# Mutations in a nanobody directed at a Methanomicrobiales glutaredoxin

A lone arginine projects from a helix of this Methanomicrobiales glutaredoxin, the only basic residue in a site otherwise made largely of acidic and nonpolar side chains. The binder is a 122-residue nanobody (VHH). All structures are models, and every effect on binding is predicted by scoring them rather than measured.

Target sequence: MSDSKNIIVYSLEVCPNCEILKSYLQKKEIMYTERSLDDPEALTDLRMNGIFVMEAPVLQIDEEYLTSKEIFAHGEVQNSVEELCKR

Starting nanobody: QVQLQESGGGLVQAGGSLRLSCAVSGSTSSIIFLDWYRQAPGKQRELVASLHSGGRANYADSVKGRFTITRDNAKNTVYLQMNSLKPEDTAVYYCHADARNPYLPYAFEEYWGQGTQVTVSS

Computed backbone of the complex, before any changes:
């Protein structure tokens, strides 16, 4: 039995890549919670962990963070994201 | 565009106090956070204090209870009051702003001041 990872999508309401990521995770049956980058607590938490947000989304997998540049290649979610979420 | 200019740095004895100022100008309505960072020689830059536009402040553990970030809206100035200073507080202190990108609603911009040196002698 694989342990459940703490997966958090940091998103904004008007954000095409956020919708692509959430749809990807839903299709892969990966459970996640969502935090809004309009919430000052969410931005503060990211900044206190050394993450400056250049653009939404940011994906947190336990203690690791992926920026939009690390999540996407050529407009699509990179294949490694599923592996990281399920490891 | 946001411009940030720090002042108030200098030499102070351990146990002393110092107040840093950051003059904020330009397109300030997009600012989400105004912050102080510091960088000691050979160290990575670290967040010291953060002030959300709604007024909430957060602090690094190493400075809690000793440092206070405040804002004077009339002067468009952010302050860092530093009390009970220690030699390990010696660093260049930078004013910083996080702002929403005006053209891409899902993107953010950051702005940096040039820094002000704080030296705490024993």
């Amino acid at each position: 039995m694989s342990d459940s990872k703490n997966i958090i999508v940091y998103s904004l309401e008007v954000c095409p890549n956020c919708e692509i990521l959430k749809s990807y995770l839903q299709k892969k049956e990966i459970m996640y919670t969502e935090r809004s980058l309009d919430d000052p607590e969410a931005l503060t938490d990211l900044r206190m962990n050394g993450i400056f947000v250049m653009e939404a989304p940011v994906l947190q997998i336990d203690e690791e963070y992926l920026t939009s540049k690390e999540i996407f290649a050529h407009g699509e979610v990179q294949n490694s994201v599923e592996e990281l979420c399920k490891r | 565009q946001v411009q940030l200019q720090e002042s108030g740095g200098g030499l102070v004895q351990a146990g002393g106090s110092l107040r840093l100022s950051c003059a904020v100008s330009g397109s300030t309505s997009s600012i989400i956070f105004l912050d102080w960072y510091r960088q000691a020689p050979g160290k990575q830059r670290e967040l010291v204090a953060s002030l959300h536009s709604g007024g909430r402040a957060n602090y690094a553990d190493s400075v809690k209870g000793r440092f206070t970030i405040t804002r004077d809206n009339a002067k468009n100035t952010v302050y860092l009051q530093m009390n009970s200073l220690k030699p390990e507080d010696t660093a260049v202190y930078y004013c910083h702003a996080d702002a929403r990108n005006p053209y891409l609603p899902y993107a953010f911009e950051e702005y940096w001041g040039q820094g002000t040196q704080v030296t705490v002698s024993s």

Numbering is sequential along each chain, not by an antibody scheme. Initially, the target's arginine, Arg47, forms salt bridges with binder Asp35 and Asp98 and a hydrogen bond with binder Ser50. CDR1 and CDR2 meet its helix, while CDR3 runs along neighbouring target loops. Each variant is built on, and compared with, the current lead, beginning with this sequence.

## Ser30→Gly and Asp98→Phe

This variant is superior by the score and becomes the current lead. In CDR3, Asp98 gives up its salt bridge with target Arg47 and its packing against target Phe52, while the new ring lies against target Leu43 and Val53. Nonpolar packing may be worth more here than a second charge partner for the arginine. CDR1 position 30 makes no stable contact in either form, although a contribution from glycine cannot be excluded.

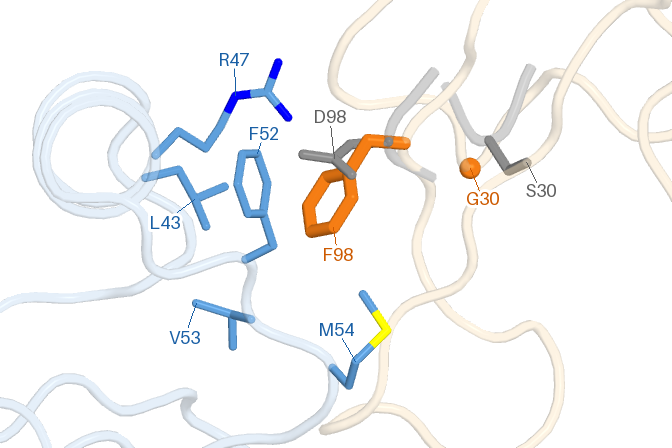
Asp98→Phe and Ser30→Gly near target Leu43, Arg47, Phe52, Val53 and Met54, with old side chains gray, new ones orange and target residues blue. Only one of the repeated predictions is pictured each time, with dashes for its possible hydrogen bonds; the text follows the consensus of the predictions, so the two can differ.

## Phe33→Tyr and Asp35→Trp

Predicted affinity falls sharply, and the model no longer places the binder reliably. In the current lead's CDR1, Phe33 rests on target Leu43 and Arg47, and Asp35 pairs with that arginine. Adding bulk while removing the charge may disrupt this arrangement.

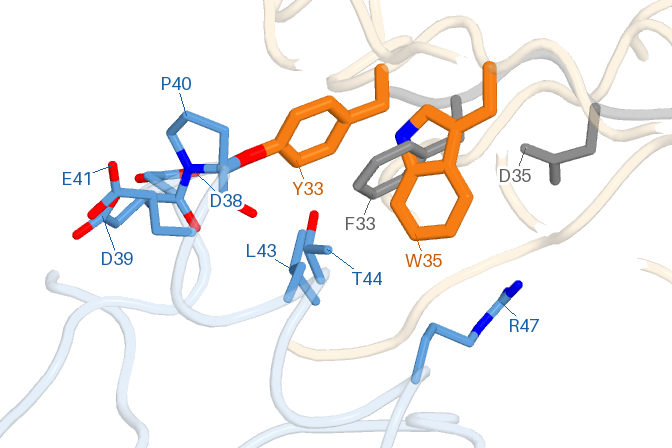
Phe33→Tyr and Asp35→Trp beside target Pro40, Leu43, Thr44 and Arg47.

## Arg100→Tyr and Pro105→Ile

These two CDR3 mutations rank lower together. Tyr100 offers target Asp38 a hydrogen bond in place of a salt bridge, and the packing on target Leu12 disappears. Ile105 contacts target Val14 as proline does. The lost charge is a plausible cause, though the loop may also miss proline's rigidity.

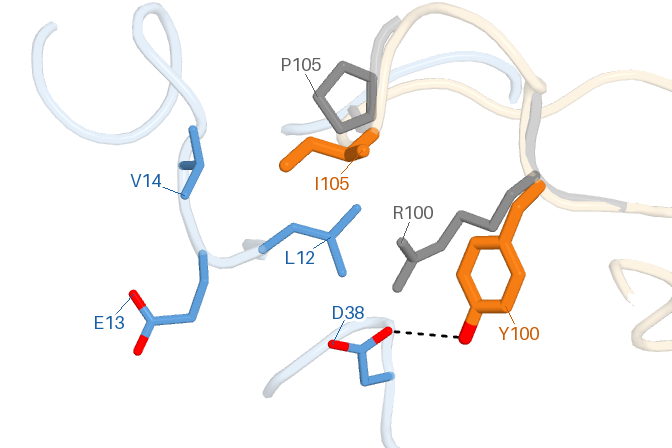
Arg100→Tyr and Pro105→Ile with target Leu12, Val14 and Asp38.

## Arg100→Lys and Tyr106→Phe

The pair is predicted to be neutral and is not adopted. Lys100 preserves the salt bridge with target Asp38 but loses the Leu12 contact. Further along CDR3, Phe106 retains the packing on target Cys15, Pro16 and Glu55 and the backbone hydrogen bond with Ala56. The charge at 100 and the ring at 106 seem to matter more than the tyrosine hydroxyl.

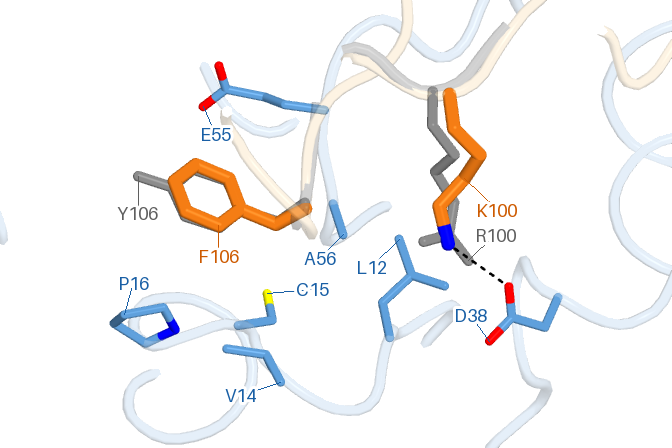
Arg100→Lys and Tyr106→Phe among target Leu12, Cys15, Pro16, Asp38, Glu55 and Ala56.

## Phe33→Tyr and Phe98→Pro

By the score, this variant is far inferior, and no dependable binding geometry emerges. Both replaced rings contact target Leu43 in the current lead. Proline removes one and constrains the CDR3 backbone. Tyr33 has now twice accompanied a poorly defined complex, making its hydroxyl suspect, though it is not tested alone.

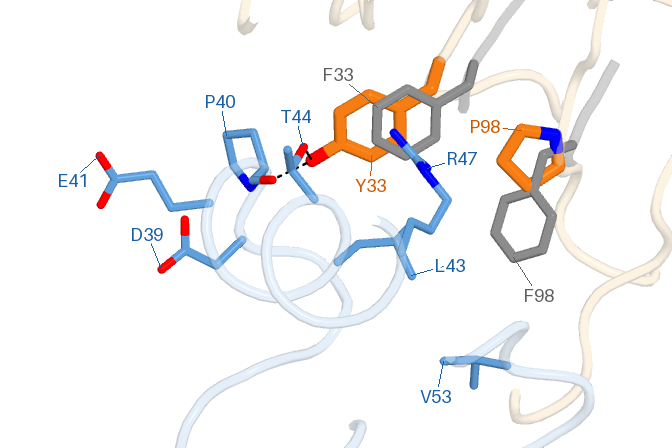
Phe33→Tyr and Phe98→Pro near target Leu43, Arg47 and Val53.

## Ile32→Lys and Tyr106→Trp

Predicted affinity rises, and both mutations are carried forward. In CDR1, Lys32 keeps isoleucine's contact with target Leu43 and also reaches Asp38, adding packing, a salt bridge and a hydrogen bond to its backbone. Trp106 still covers target Cys15 and Pro16 and bonds to the Ala56 backbone, but leaves Glu55. Elsewhere, binder Phe33, His52 and Phe108 gain contacts with target Thr44, Glu41 and Leu43, respectively. The new charge pair is an appealing explanation, but the two effects are not separated.

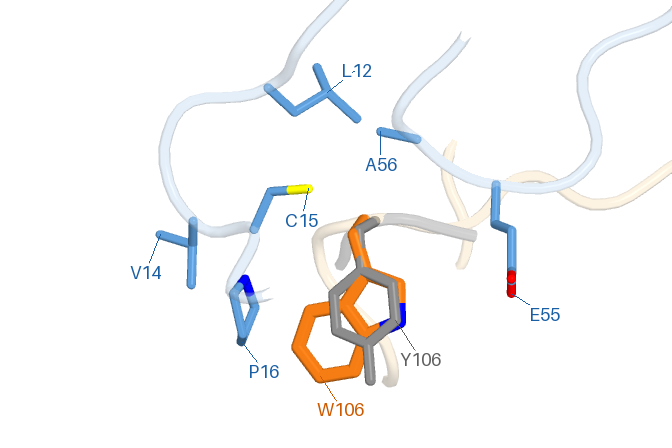
Tyr106→Trp beside target Cys15, Pro16, Glu55 and Ala56.

## Asp35→Trp and Ala107→Ile

The combination is predicted to be strongly deleterious. Trp35 packs against target Arg47 without balancing its charge, and binder Phe33 shifts from target Thr44 and Arg47 toward Pro40. Binder Lys32 also loses its hydrogen bond to the Asp38 backbone. New contacts, including CDR3 Ile107 on target Glu55 and a hydrogen bond from binder His96 to Arg47, apparently cannot replace the salt bridge.

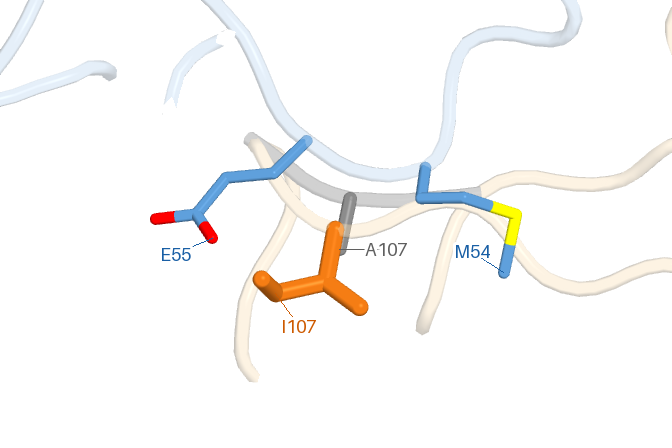
Ala107→Ile next to target Met54 and Glu55.

## Phe33→Leu and Arg100→Lys

This variant ranks lower. Leu33 only grazes target Leu43 and Arg47, whereas phenylalanine packs on both and on Thr44. Lys100 again keeps the Asp38 salt bridge without the Leu12 contact. Because lysine appeared earlier in a neutral pair, the missing ring is the likelier cause.

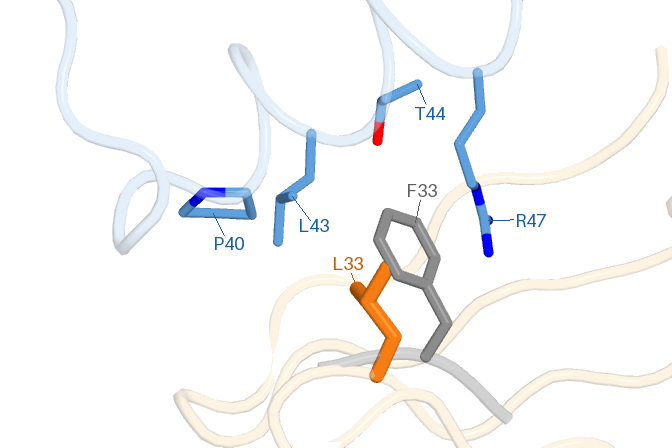
Phe33→Leu facing target Pro40, Leu43, Thr44 and Arg47.

## Phe98→Val and Pro105→Ser

With these CDR3 mutations, predicted affinity falls. Valine appears too short to reach target Leu43 and Val53, and Ser105 exchanges packing on target Val14 for a hydrogen bond to its backbone. The hydrogen bonds from binder Lys32 and His52 to target Asp38 and Glu41 also disappear. Reduced nonpolar contact at either position could be responsible.

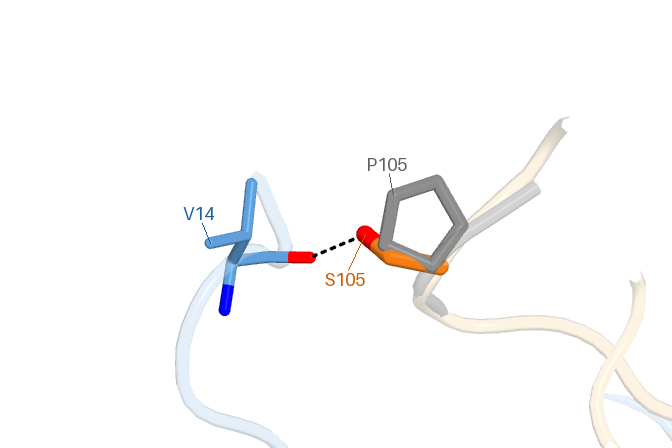
Pro105→Ser against target Val14.

## His52→Phe and Arg100→Gly

The result is inferior by the score. In CDR2, the new phenylalanine contacts target Thr44 but gives up histidine's packing on Pro40 and hydrogen bond with Glu41. Gly100 has no side chain to engage target Leu12 or Asp38. Each mutation thus removes a polar partner from an acidic residue, which may explain the decline.

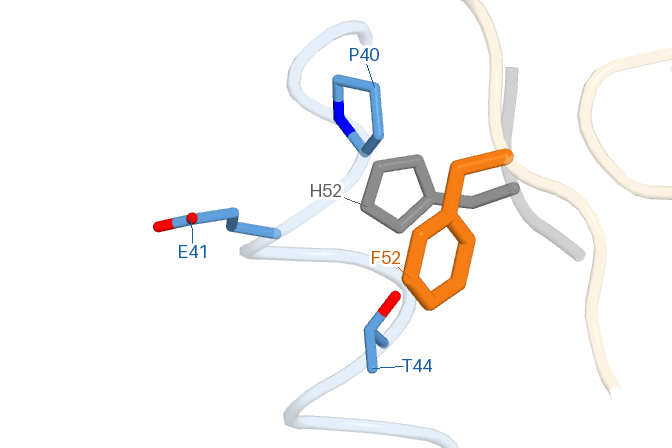
His52→Phe near target Pro40, Glu41 and Thr44.

## Lys32→Arg and Phe98→Leu

Despite their conservative chemistry, these mutations are predicted to be deleterious. Arg32 makes only marginal contact with target Asp38, and Leu98 merely skims the patch around target Leu43 and Val53. Side-chain shape seems to count as well as charge and hydrophobicity.

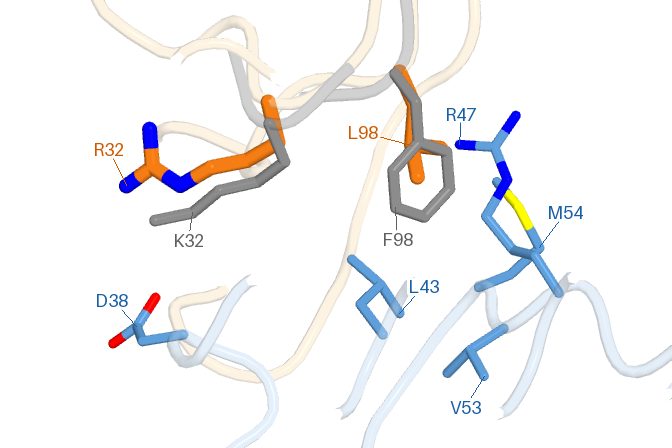
Lys32→Arg and Phe98→Leu with target Asp38, Leu43, Arg47, Val53 and Met54.

## His52→Asn and Ser53→Gly

This CDR2 variant ranks higher and becomes the current lead. Asn52 keeps the packing on target Pro40 and the hydrogen bond with Glu41, and adds hydrogen bonds to Thr44 and the Pro40 backbone. A compact amide, both donor and acceptor, seems well suited to this end of the helix, even though binder Lys32 loses its bond to the Asp38 backbone. Position 53 stays at the edge of target Pro40; glycine might help by letting the loop adjust.

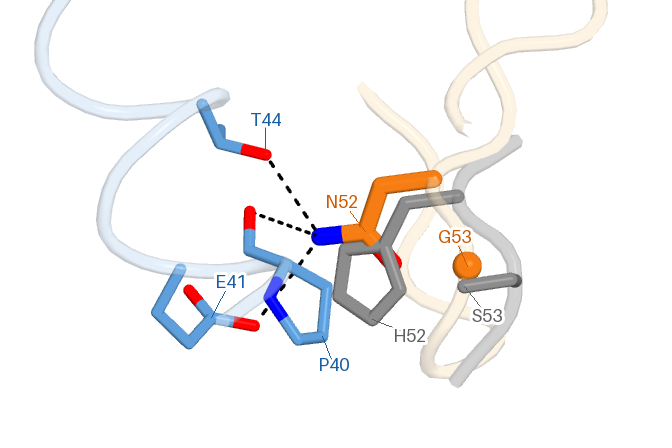
His52→Asn and Ser53→Gly beside target Pro40, Glu41 and Thr44.

## Gly53→Ser and Ala107→Pro

Together, the two are inferior by the score. Restoring serine leaves the slight contact with target Pro40 unchanged. Pro107 reaches target Leu12, but the adjacent binder Trp106 loses its packing on Cys15 and Pro16 and its backbone bond with Ala56. Proline probably distorts CDR3 at a cost that scattered gains elsewhere do not repay.

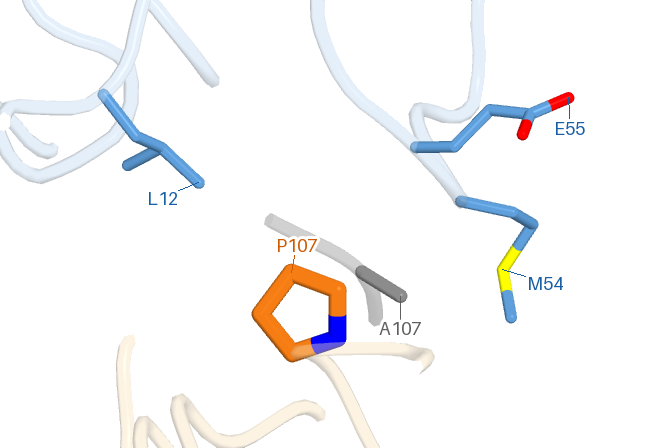
Ala107→Pro near target Leu12, Met54 and Glu55.

## Gly54→Trp and Phe98→Ile

Predicted affinity drops. Trp54 adds CDR2 packing on target Pro40 and Glu41, but Ile98 loses target Val53 and only brushes Arg47. This fits the other aliphatic replacements at 98, although removing a loop glycine could also carry a penalty.

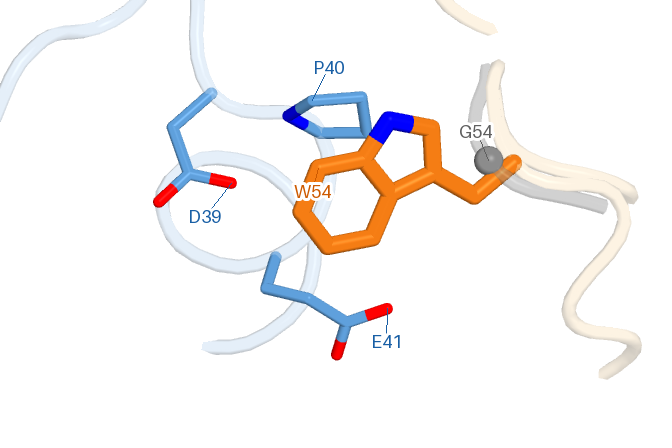
Gly54→Trp alongside target Asp39, Pro40 and Glu41.

## Asp35→Trp and Trp106→Met

The variant ranks far lower, with the binder's position left uncertain. It removes both the carboxylate paired with target Arg47 and the ring over target Cys15 and Pro16. All three variants containing Trp35 fare very poorly, so little can be concluded about methionine.

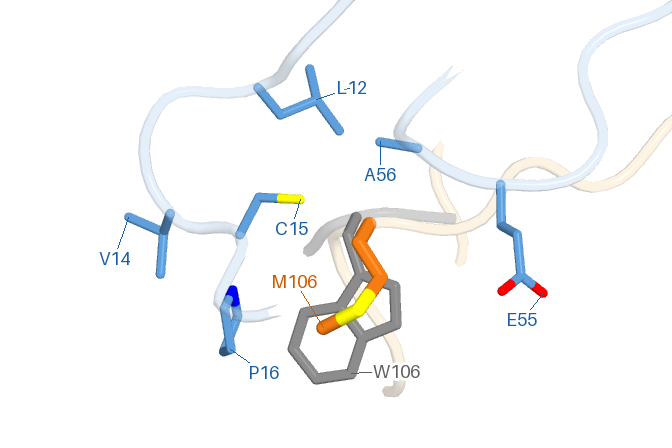
Trp106→Met near target Cys15, Pro16, Glu55 and Ala56.

## Asn52→Asp and Ala107→Ser

These small mutations are predicted to be severely deleterious. Asp52 loses all of asparagine's hydrogen bonds, and binder Arg56 loses its salt bridge with target Glu41. Ser107, like alanine, sits at the fringe of target Met54 and Glu55. The likely problem is a carboxylate that cannot donate hydrogen bonds and is repelled by Glu41.

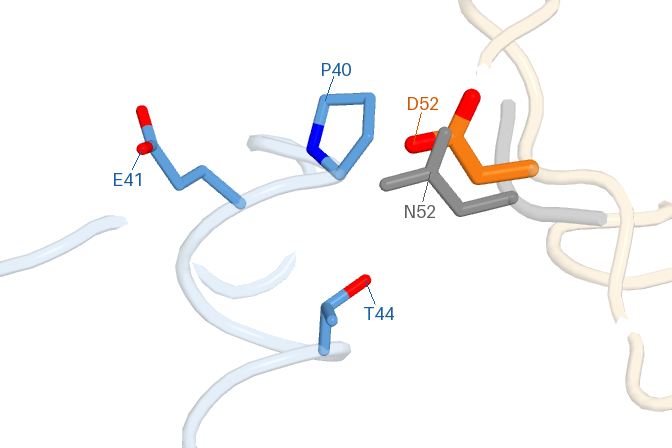
Asn52→Asp facing target Pro40, Glu41 and Thr44.

## The final design and the preferences of the site

The best design carries Ser30→Gly, Ile32→Lys, His52→Asn, Ser53→Gly, Asp98→Phe and Tyr106→Trp. It is far superior to the start by the score, and its interface is modelled with confidence.

Final nanobody: QVQLQESGGGLVQAGGSLRLSCAVSGSTSGIKFLDWYRQAPGKQRELVASLNGGGRANYADSVKGRFTITRDNAKNTVYLQMNSLKPEDTAVYYCHAFARNPYLPWAFEEYWGQGTQVTVSS

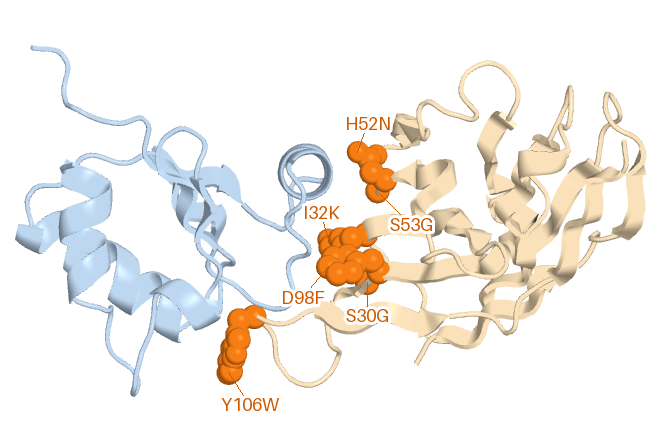
The final complex, with the target pale blue, the binder pale orange and side chains that differ from the start as orange spheres.

Mutations were scored in pairs, so preferences at single positions are inferences. Around target Arg47, the predictions favor aspartate at binder position 35 and phenylalanine at 33, with Ser50 supplying a hydrogen bond. Target Asp38 is best served by lysine at 32 and a positive charge at 100. Target Pro40, Glu41 and Thr44 suit a neutral amide at 52, supported by the salt bridge from binder Arg56.

In CDR3, the predictions favor phenylalanine at 98 against target Val53, proline at 105 against Val14, and an aromatic ring at 106 over Cys15 and Pro16. Binder Phe108, never varied, contacts target Leu12, Leu37, Leu43, Val53 and Met54, and backbone hydrogen bonds from 106 and 108 secure the loop. The predictions argue against tryptophan at 35, tyrosine or leucine at 33, aliphatic residues at 98, an uncharged residue at 100, aspartate at 52, and proline at 107.